# Side-chain swaps in a minibinder against a DUF5615 protein

The target was a DUF5615 domain-containing protein from Nitrosopumilales.

Target sequence: MSDIEFLIDENILGLDRFLDGYEIKYRKIGDPDCPKRGSKDPEVAKFAQKNKLVVLTNDDKLTKQCDLLDVEYLFMDLRDFAKKVNEYSKSH

Starting binder: GKRMKFTEEEIELVIKALKELVDKIKGNEILQKFYELFLKAVEENDQERMLYAMFMISVYLRMILKGEENEEKN

The predicted pose of the binder on its target:
Amino acid sequence: MSDIEFLIDENILGLDRFLDGYEIKYRKIGDPDCPKRGSKDPEVAKFAQKNKLVVLTNDDKLTKQCDLLDVEYLFMDLRDFAKKVNEYSKSH
Amino acid sequence: GKRMKFTEEEIELVIKALKELVDKIKGNEILQKFYELFLKAVEENDQERMLYAMFMISVYLRMILKGEENEEKN
């Protein structure tokens, strides 16, 4: 049983349709009880911290706010992604 | 405008990493599906779908790691 829940940043809201197909728990910017679209990065990061959400984002400024608040995030950079996948493969 | 922000070299690194992952965990339909989605997105030069495929793979791997943590606790 997984109790991990994700928060979709406003710049990648289209990801919700993919997550819906796999019973993954998530919220997204603009949902009721979530920051509205246009909210500033510190507000988004604080919300994620309070609710123990893993942030999904392609905005490196948001990741800096997450780092300051010790909020976990997944951020897409192709070289970093390839490196992480390779590391997973080697350890599993 | 900006069409694709990724170089061919970067895309090839991702493809190589994903192929090795998919081959290693043989029979994983979810990873295979998103690997194929990524390849199709590259062919179509669709950065948004490339990004979504990568996110789905990352989320899936994160869920696997969470499951492993839960087994260790129980």
């Amino acid at each position: 049983m997984s109790d991990i829940e994700f928060l979709i940043d406003e710049n990648i809201l289209g990801l919700d349709r993919f997550l819906d197909g796999y019973e993954i728990k998530y919220r997204k910017i603009g949902d009721p009880d979530c920051p509205k679209r246009g909210s500033k990065d510190p507000e988004v990061a604080k919300f994620a911290q309070k609710n123990k959400l893993v942030v999904l984002t392609n905005d490196d400024k948001l990741t800096k706010q997450c780092d300051l608040l010790d909020v976990e995030y997944l951020f897409m950079d192709l070289r970093d992604f390839a490196k992480k996948v390779n590391e997973y493969s080697k350890s599993h | 405008g900006k069409r694709m922000k990724f170089t061919e070299e970067e895309i090839e690194l991702v493809i190589k990493a994903l192929k090795e992952l998919v081959d290693k965990i043989k029979g994983n339909e979810i990873l295979q599906k998103f690997y194929e989605l990524f390849l199709k997105a590259v062919e179509e030069n669709d950065q948004e779908r490339m990004l979504y495929a990568m996110f789905m793979i990352s989320v899936y791997l994160r869920m696997i790691l969470k499951g492993e943590e839960n087994e260790e606790k129980n």

Every structure and binding outcome here came from prediction, with nothing measured experimentally.

## 1. L51->Y

In the starting binder, the initial reference, L51 on helix 3 touched target N58 and M76. With tyrosine there, the candidate came out behind in the prediction. Y51 kept only M76, suggesting that the ring fitted less well than leucine.

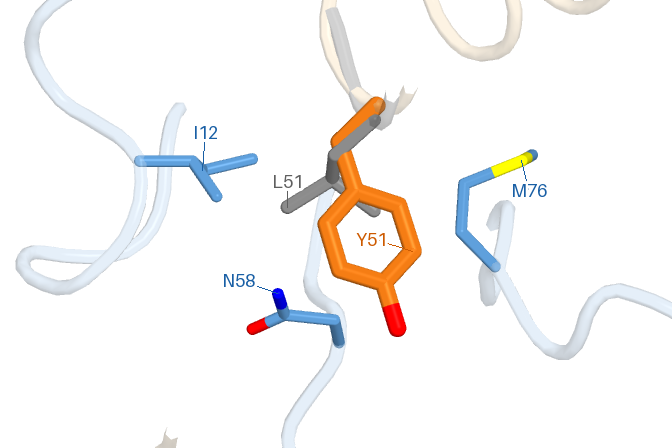
L51->Y beside target I12, N58 and M76, with the old side chain gray, the new one orange and target residues blue. Each close-up shows one of several predicted models, with close polar atoms joined by dashes; some don't hold up in repeat predictions, and the text doesn't count them.

## 2. L18->F

Binder L18, on helix 1, lay against target F81 and V85. The predicted effect of phenylalanine was negative. The V85 contact disappeared, as did binder E10's salt bridge to target R79, so the extra bulk may have shifted the helix.

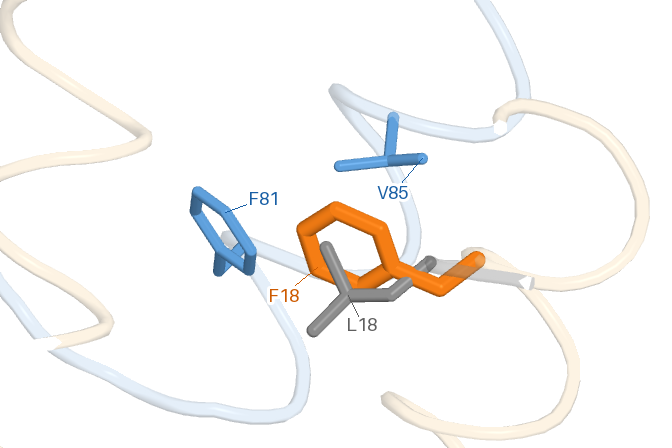
L18->F with target F81 and V85.

## 3. L65->I

On binder helix 3, L65 rested on target Y88. Isoleucine left the prediction essentially unchanged and was not adopted. It also reached Y88, which apparently accommodated either branching pattern.

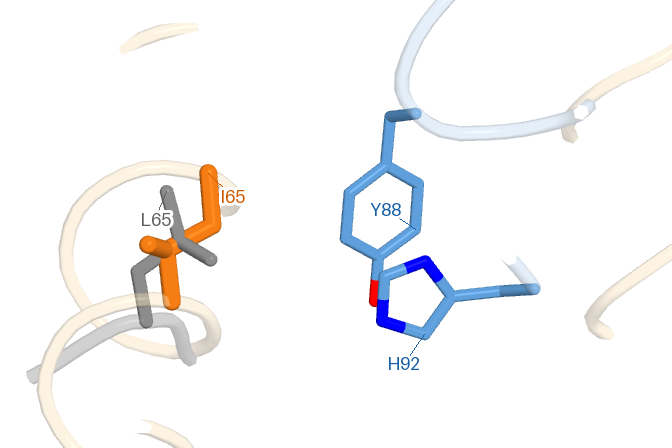
L65->I near target Y88 and H92.

## 4. A17->L

The small A17 of binder helix 1 faced target A82 and V85. Leucine put this candidate behind in the prediction. It touched target A82 and N86, while binder E9, E10 and L13 each lost an interaction with target R79. Alanine probably allowed a closer approach.

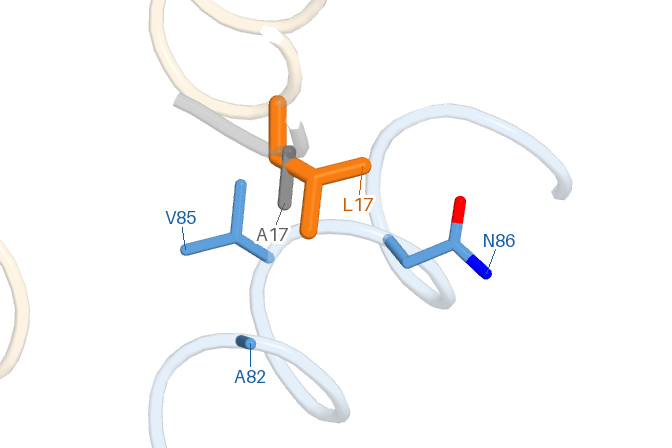
A17->L against target A82, V85 and N86.

## 5. L51->F

Phenylalanine replaced binder L51, the neighbor of target N58 and M76. This swap had a negative predicted effect. F51 kept both partners and added target I12, but binder E10 lost its hold on target R79. Accommodating the ring may have cost contacts elsewhere.

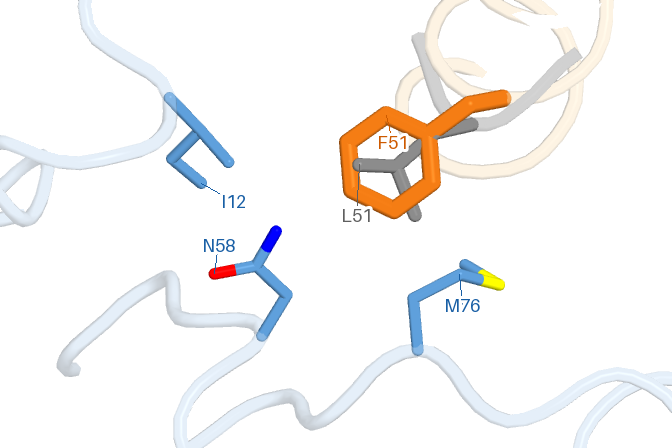
L51->F among target I12, N58 and M76.

## 6. E10->H, K33->R, L51->Q

Each binder helix received a swap. E10 had touched target L78 and R79, K33 had hydrogen-bonded to target Y22, and L51 had met target N58 and M76. The predicted effect was strongly negative. No reliable bound arrangement emerged, leaving no contacts to show which swap mattered.

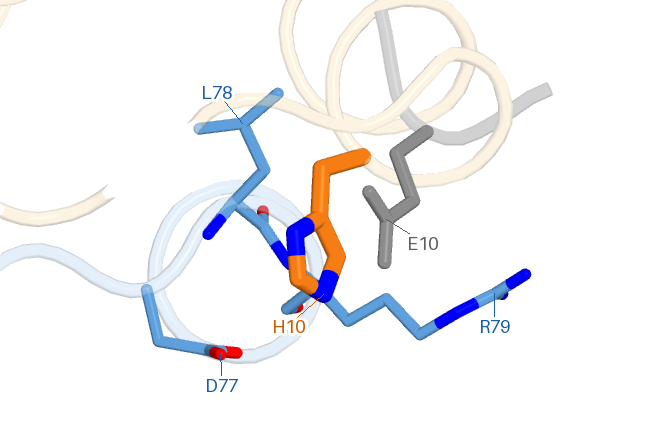
E10->H laid onto the earlier design's pose, near target D77, L78 and R79.

## 7. F6->Y

Binder F6, early in helix 1, leaned on target L78. The tyrosine candidate came out ahead in the prediction and became the reference. Y6 touched the same leucine and its hydroxyl found no target partner, so the contacts did not explain the gain.

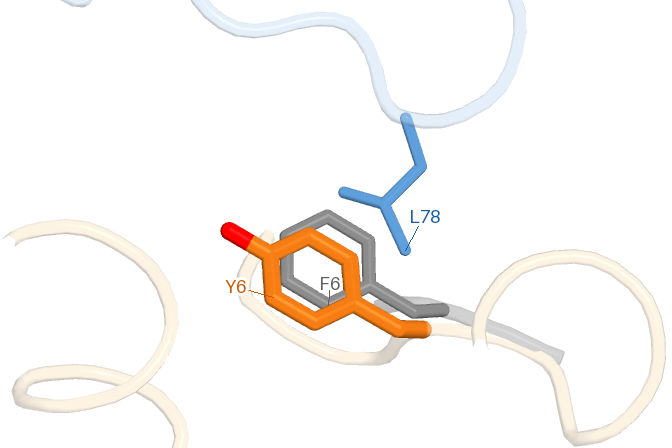
F6->Y next to target L78.

## 8. L18->F, L21->M, K66->S

Binder L18 and L21 on helix 1 together covered target F81, V85 and Y88, while K66 on helix 3 touched target I4. The candidate fell far behind in the prediction. Those contacts survived, and S66 hydrogen-bonded to target S2, but interactions with target R79 and F18 thinned. The swap at 18, unfavorable alone earlier, plausibly contributed.

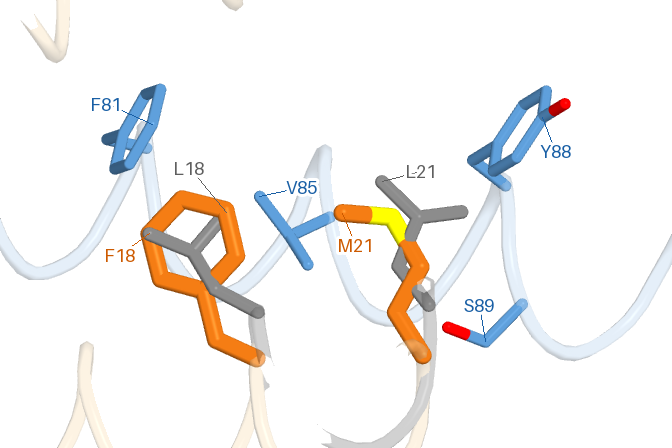
L21->M and L18->F with target F81, V85, Y88 and S89.

## 9. Y52->S

From binder helix 3, Y52 spread across target I12, G14, L15 and F18. Serine's predicted effect was negative. S52 hydrogen-bonded to the backbone of target L13, which probably could not repay the loss of a broad aromatic surface.

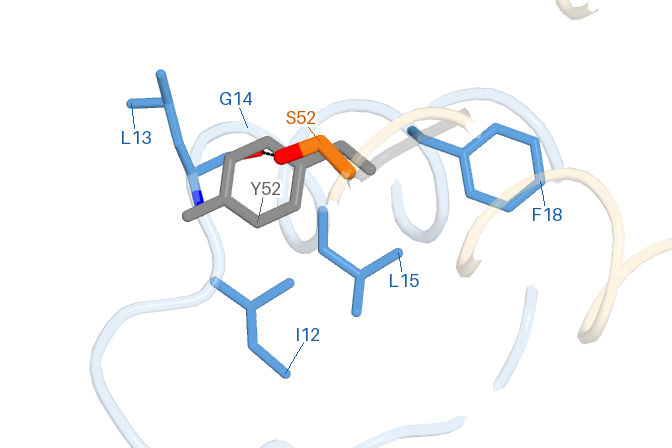
Y52->S beside target I12, L13, G14, L15 and F18.

## 10. L51->M, V59->A, I64->L

On the reference's helix 3, L51 touched target M76, V59 nestled among target F6, I24 and L56, and I64 grazed target Y88. Together, the swaps came out behind in the prediction. M51 added target I12 and L64 stayed marginal, while A59 hardly reached the target. An underfilled hydrophobic pocket was a plausible cause, though never isolated.

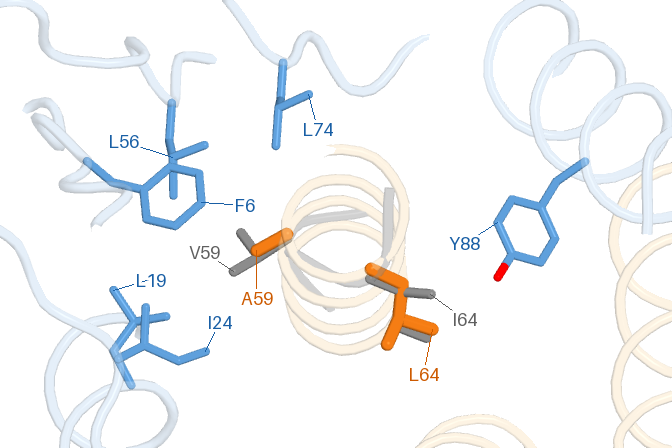
V59->A and I64->L with target F6, I24, L56 and Y88.

## 11. E10->W, L13->M, E68->S

Binder E10 and L13 on helix 1 both contacted target R79, and E68 on helix 3 hydrogen-bonded to target H92. The combination had a large negative predicted effect. The binder could not be placed with confidence; removing the acid opposite R79 was one possible reason.

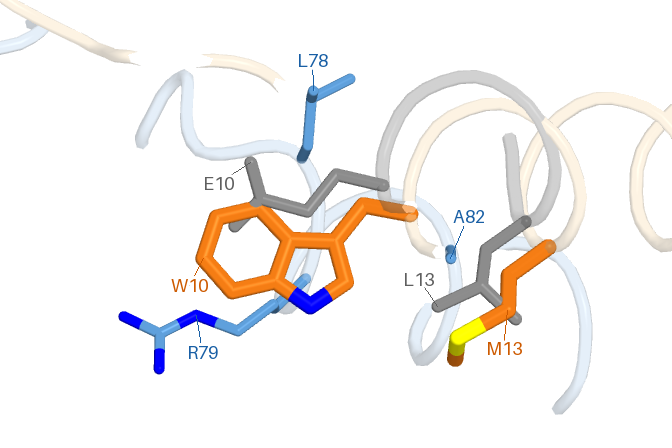
E10->W and L13->M near target L78, R79 and A82.

## 12. E10->D, L51->M, R62->L

Binder E10 formed a salt bridge with target R79. On helix 3, L51 met target M76, and R62 touched target I4 and paired with target E72. This candidate drew roughly level in the prediction, and the reference stayed. D10 preserved its bridge, M51 added target I12 and N58, and L62 found target F6, V54 and L74. Binder K66 took over the pairing with E72, perhaps compensating for the missing arginine.

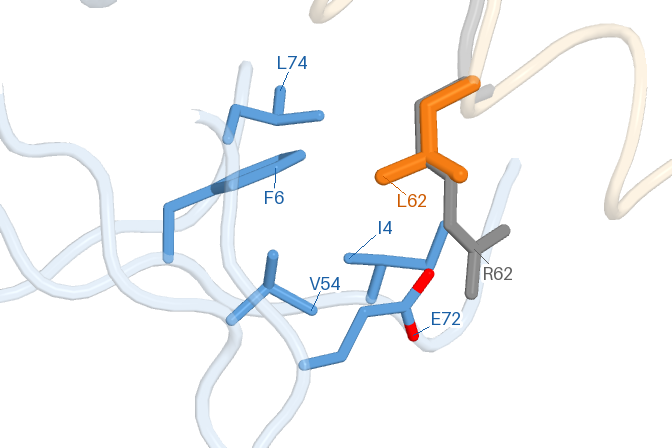
R62->L among target I4, F6, V54, E72 and L74.

## 13. E9->D, F34->Y, R62->E

Binder E9 on helix 1 and R62 bridged to target R79 and E72, respectively, while F34 on helix 2 rested on target Y22. The prediction put the candidate far behind. Y34 hydrogen-bonded to Y22, but the shorter D9 scarcely reached R79. Binder E62 sat near target E72 and binder E10 near target D77, suggesting repulsion between acids.

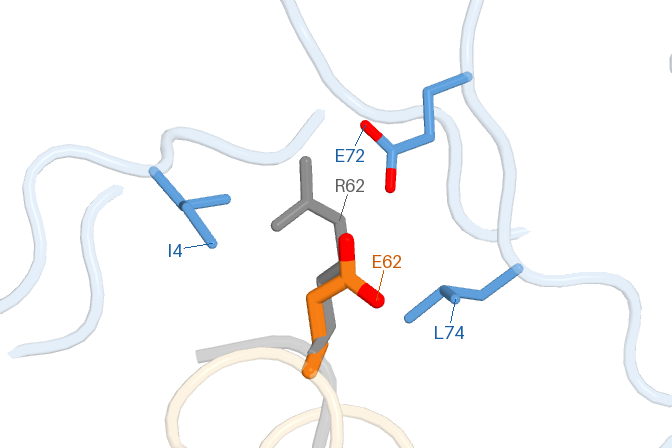
R62->E with target I4, E72 and L74.

## 14. Y6->L

Leucine replaced binder Y6, which lay against target L78. The predicted effect was sharply negative. L6 still touched L78, while contacts elsewhere rearranged, with losses at target R79, V85 and F18 and gains at A82 and Y22. The local contact offered no explanation.

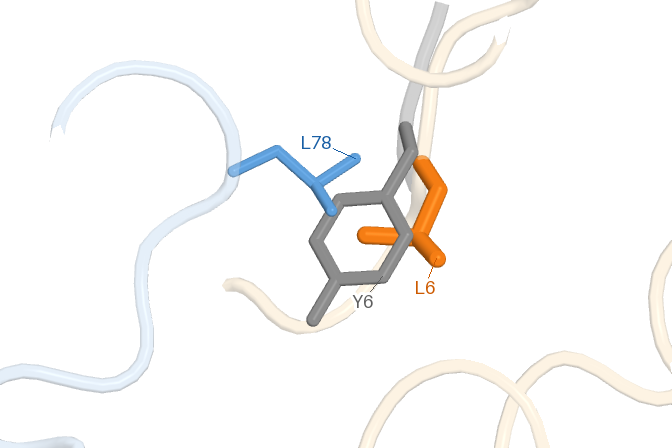
Y6->L beside target L78.

## 15. I30->Y, L37->F, R62->D

On binder helix 2, I30 touched target Y22 and L37 touched target F18; R62 paired with target E72. This candidate came out far behind in the prediction. Neither new ring held a lasting target contact, and D62 bridged to target K84 instead. Binder F55, V59 and M63 also lost contacts, so the swaps may have jointly unsettled helix 3.

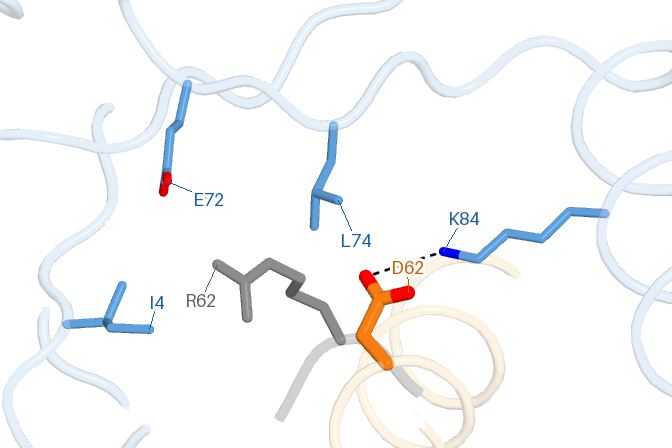
R62->D near target I4, E72, L74 and K84.

## 16. L18->F

Binder L18, against target F81 and V85, was swapped alone again, now with Y6 present. The predicted effect was large and negative. As in candidate 2, the ring missed V85 and binder E10 lost its bridge to target R79, reinforcing the inference that phenylalanine was too bulky.

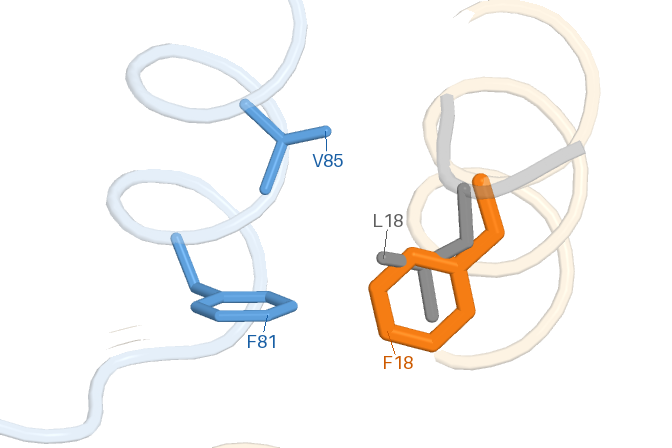
L18->F against target F81 and V85.

## 17. E10->R, L13->F, L65->M

Binder E10 and L13 both engaged target R79, and L65 lay on target Y88. The candidate landed behind the reference in the prediction. R10 kept only target L78, F13 moved to target A82, and M65 retained Y88. The salt bridges to R79 vanished, possibly because the new arginine repelled it.

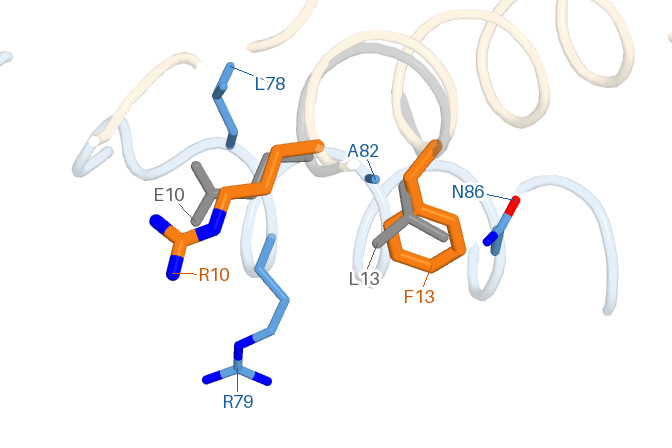
E10->R and L13->F with target L78, R79, A82 and N86.

## 18. E20->D

E20 on binder helix 1 only brushed target N86 and S89. Aspartate had a roughly neutral predicted effect and was not kept. D20 skimmed S89 alone, consistent with a position that contributed little.

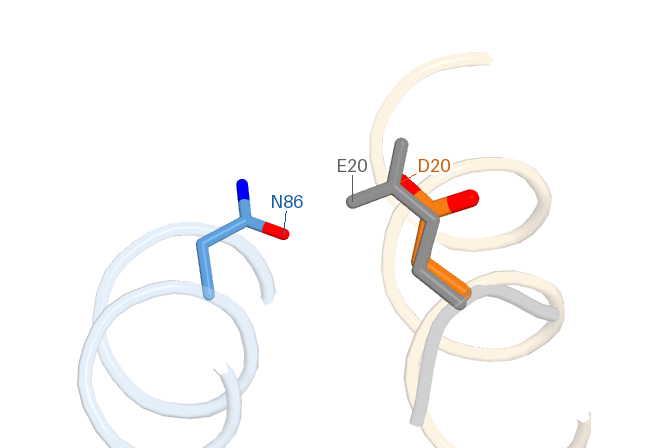
E20->D near target N86.

## 19. Y6->E, E71->P, E72->A

Binder Y6 touched target L78, whereas binder E71 and E72, in the terminal loop, had no consistent target partner. The candidate came out ahead in the prediction and became the reference. None of the new residues steadily contacted the target. Binder S58 gained target M76, and binder E9 lost its bridge to target R79. These changes did not clearly explain the gain, and no single swap could be credited.

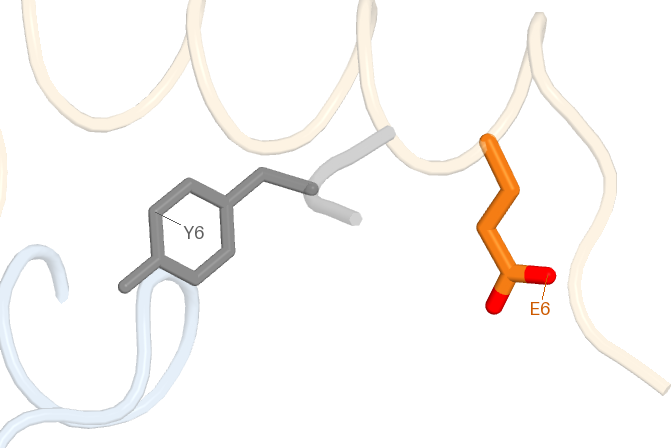
Y6->E with the old binder laid onto the new pose and no target residue close enough to draw.

## The resulting design and what the predictions favored

Candidate 19 was the best overall, far ahead of the start in the prediction. Its net swaps were F6->E, E71->P and E72->A.

Final binder: GKRMKETEEEIELVIKALKELVDKIKGNEILQKFYELFLKAVEENDQERMLYAMFMISVYLRMILKGEENPAKN

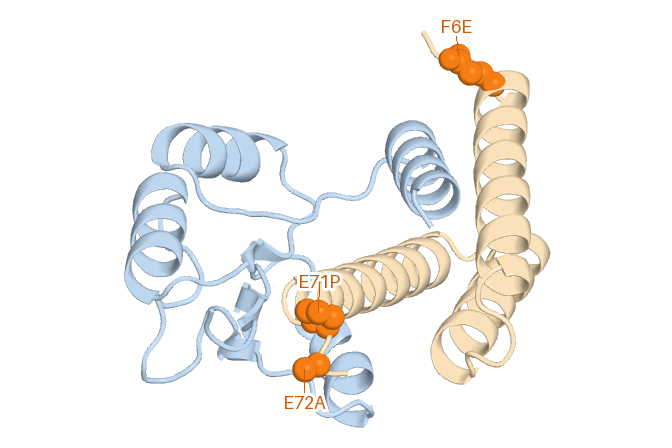
The final complex, with the target pale blue, the binder pale orange and side chains that differ from the start as orange spheres.

The predictions favored a broad hydrophobic face on binder helix 3. Y52, M54, F55, M56 and V59 covered a target surface including L15, F18, L56, M76 and F81, while binder L61 and L65 met target Y88. Helix 2 added I30, F34 and L37 around target F18 and Y22. Tyrosine was preferred to serine at binder position 52, and leucine to either tested ring at 51; position 65 accepted leucine or isoleucine.

On binder helix 1, they favored small A17 and aliphatic L18 against target F81, A82 and V85. Enlarging either was unfavorable. Binder position 6 mattered, but followed no simple contact rule.

Charge preferences were less certain, because they came from combined swaps. The predictions leaned toward an acid at binder position 10 facing target R79, and a base at binder 62 or 66 facing target E72. Candidates that removed the acid at 10 or introduced one at 62 all came out behind.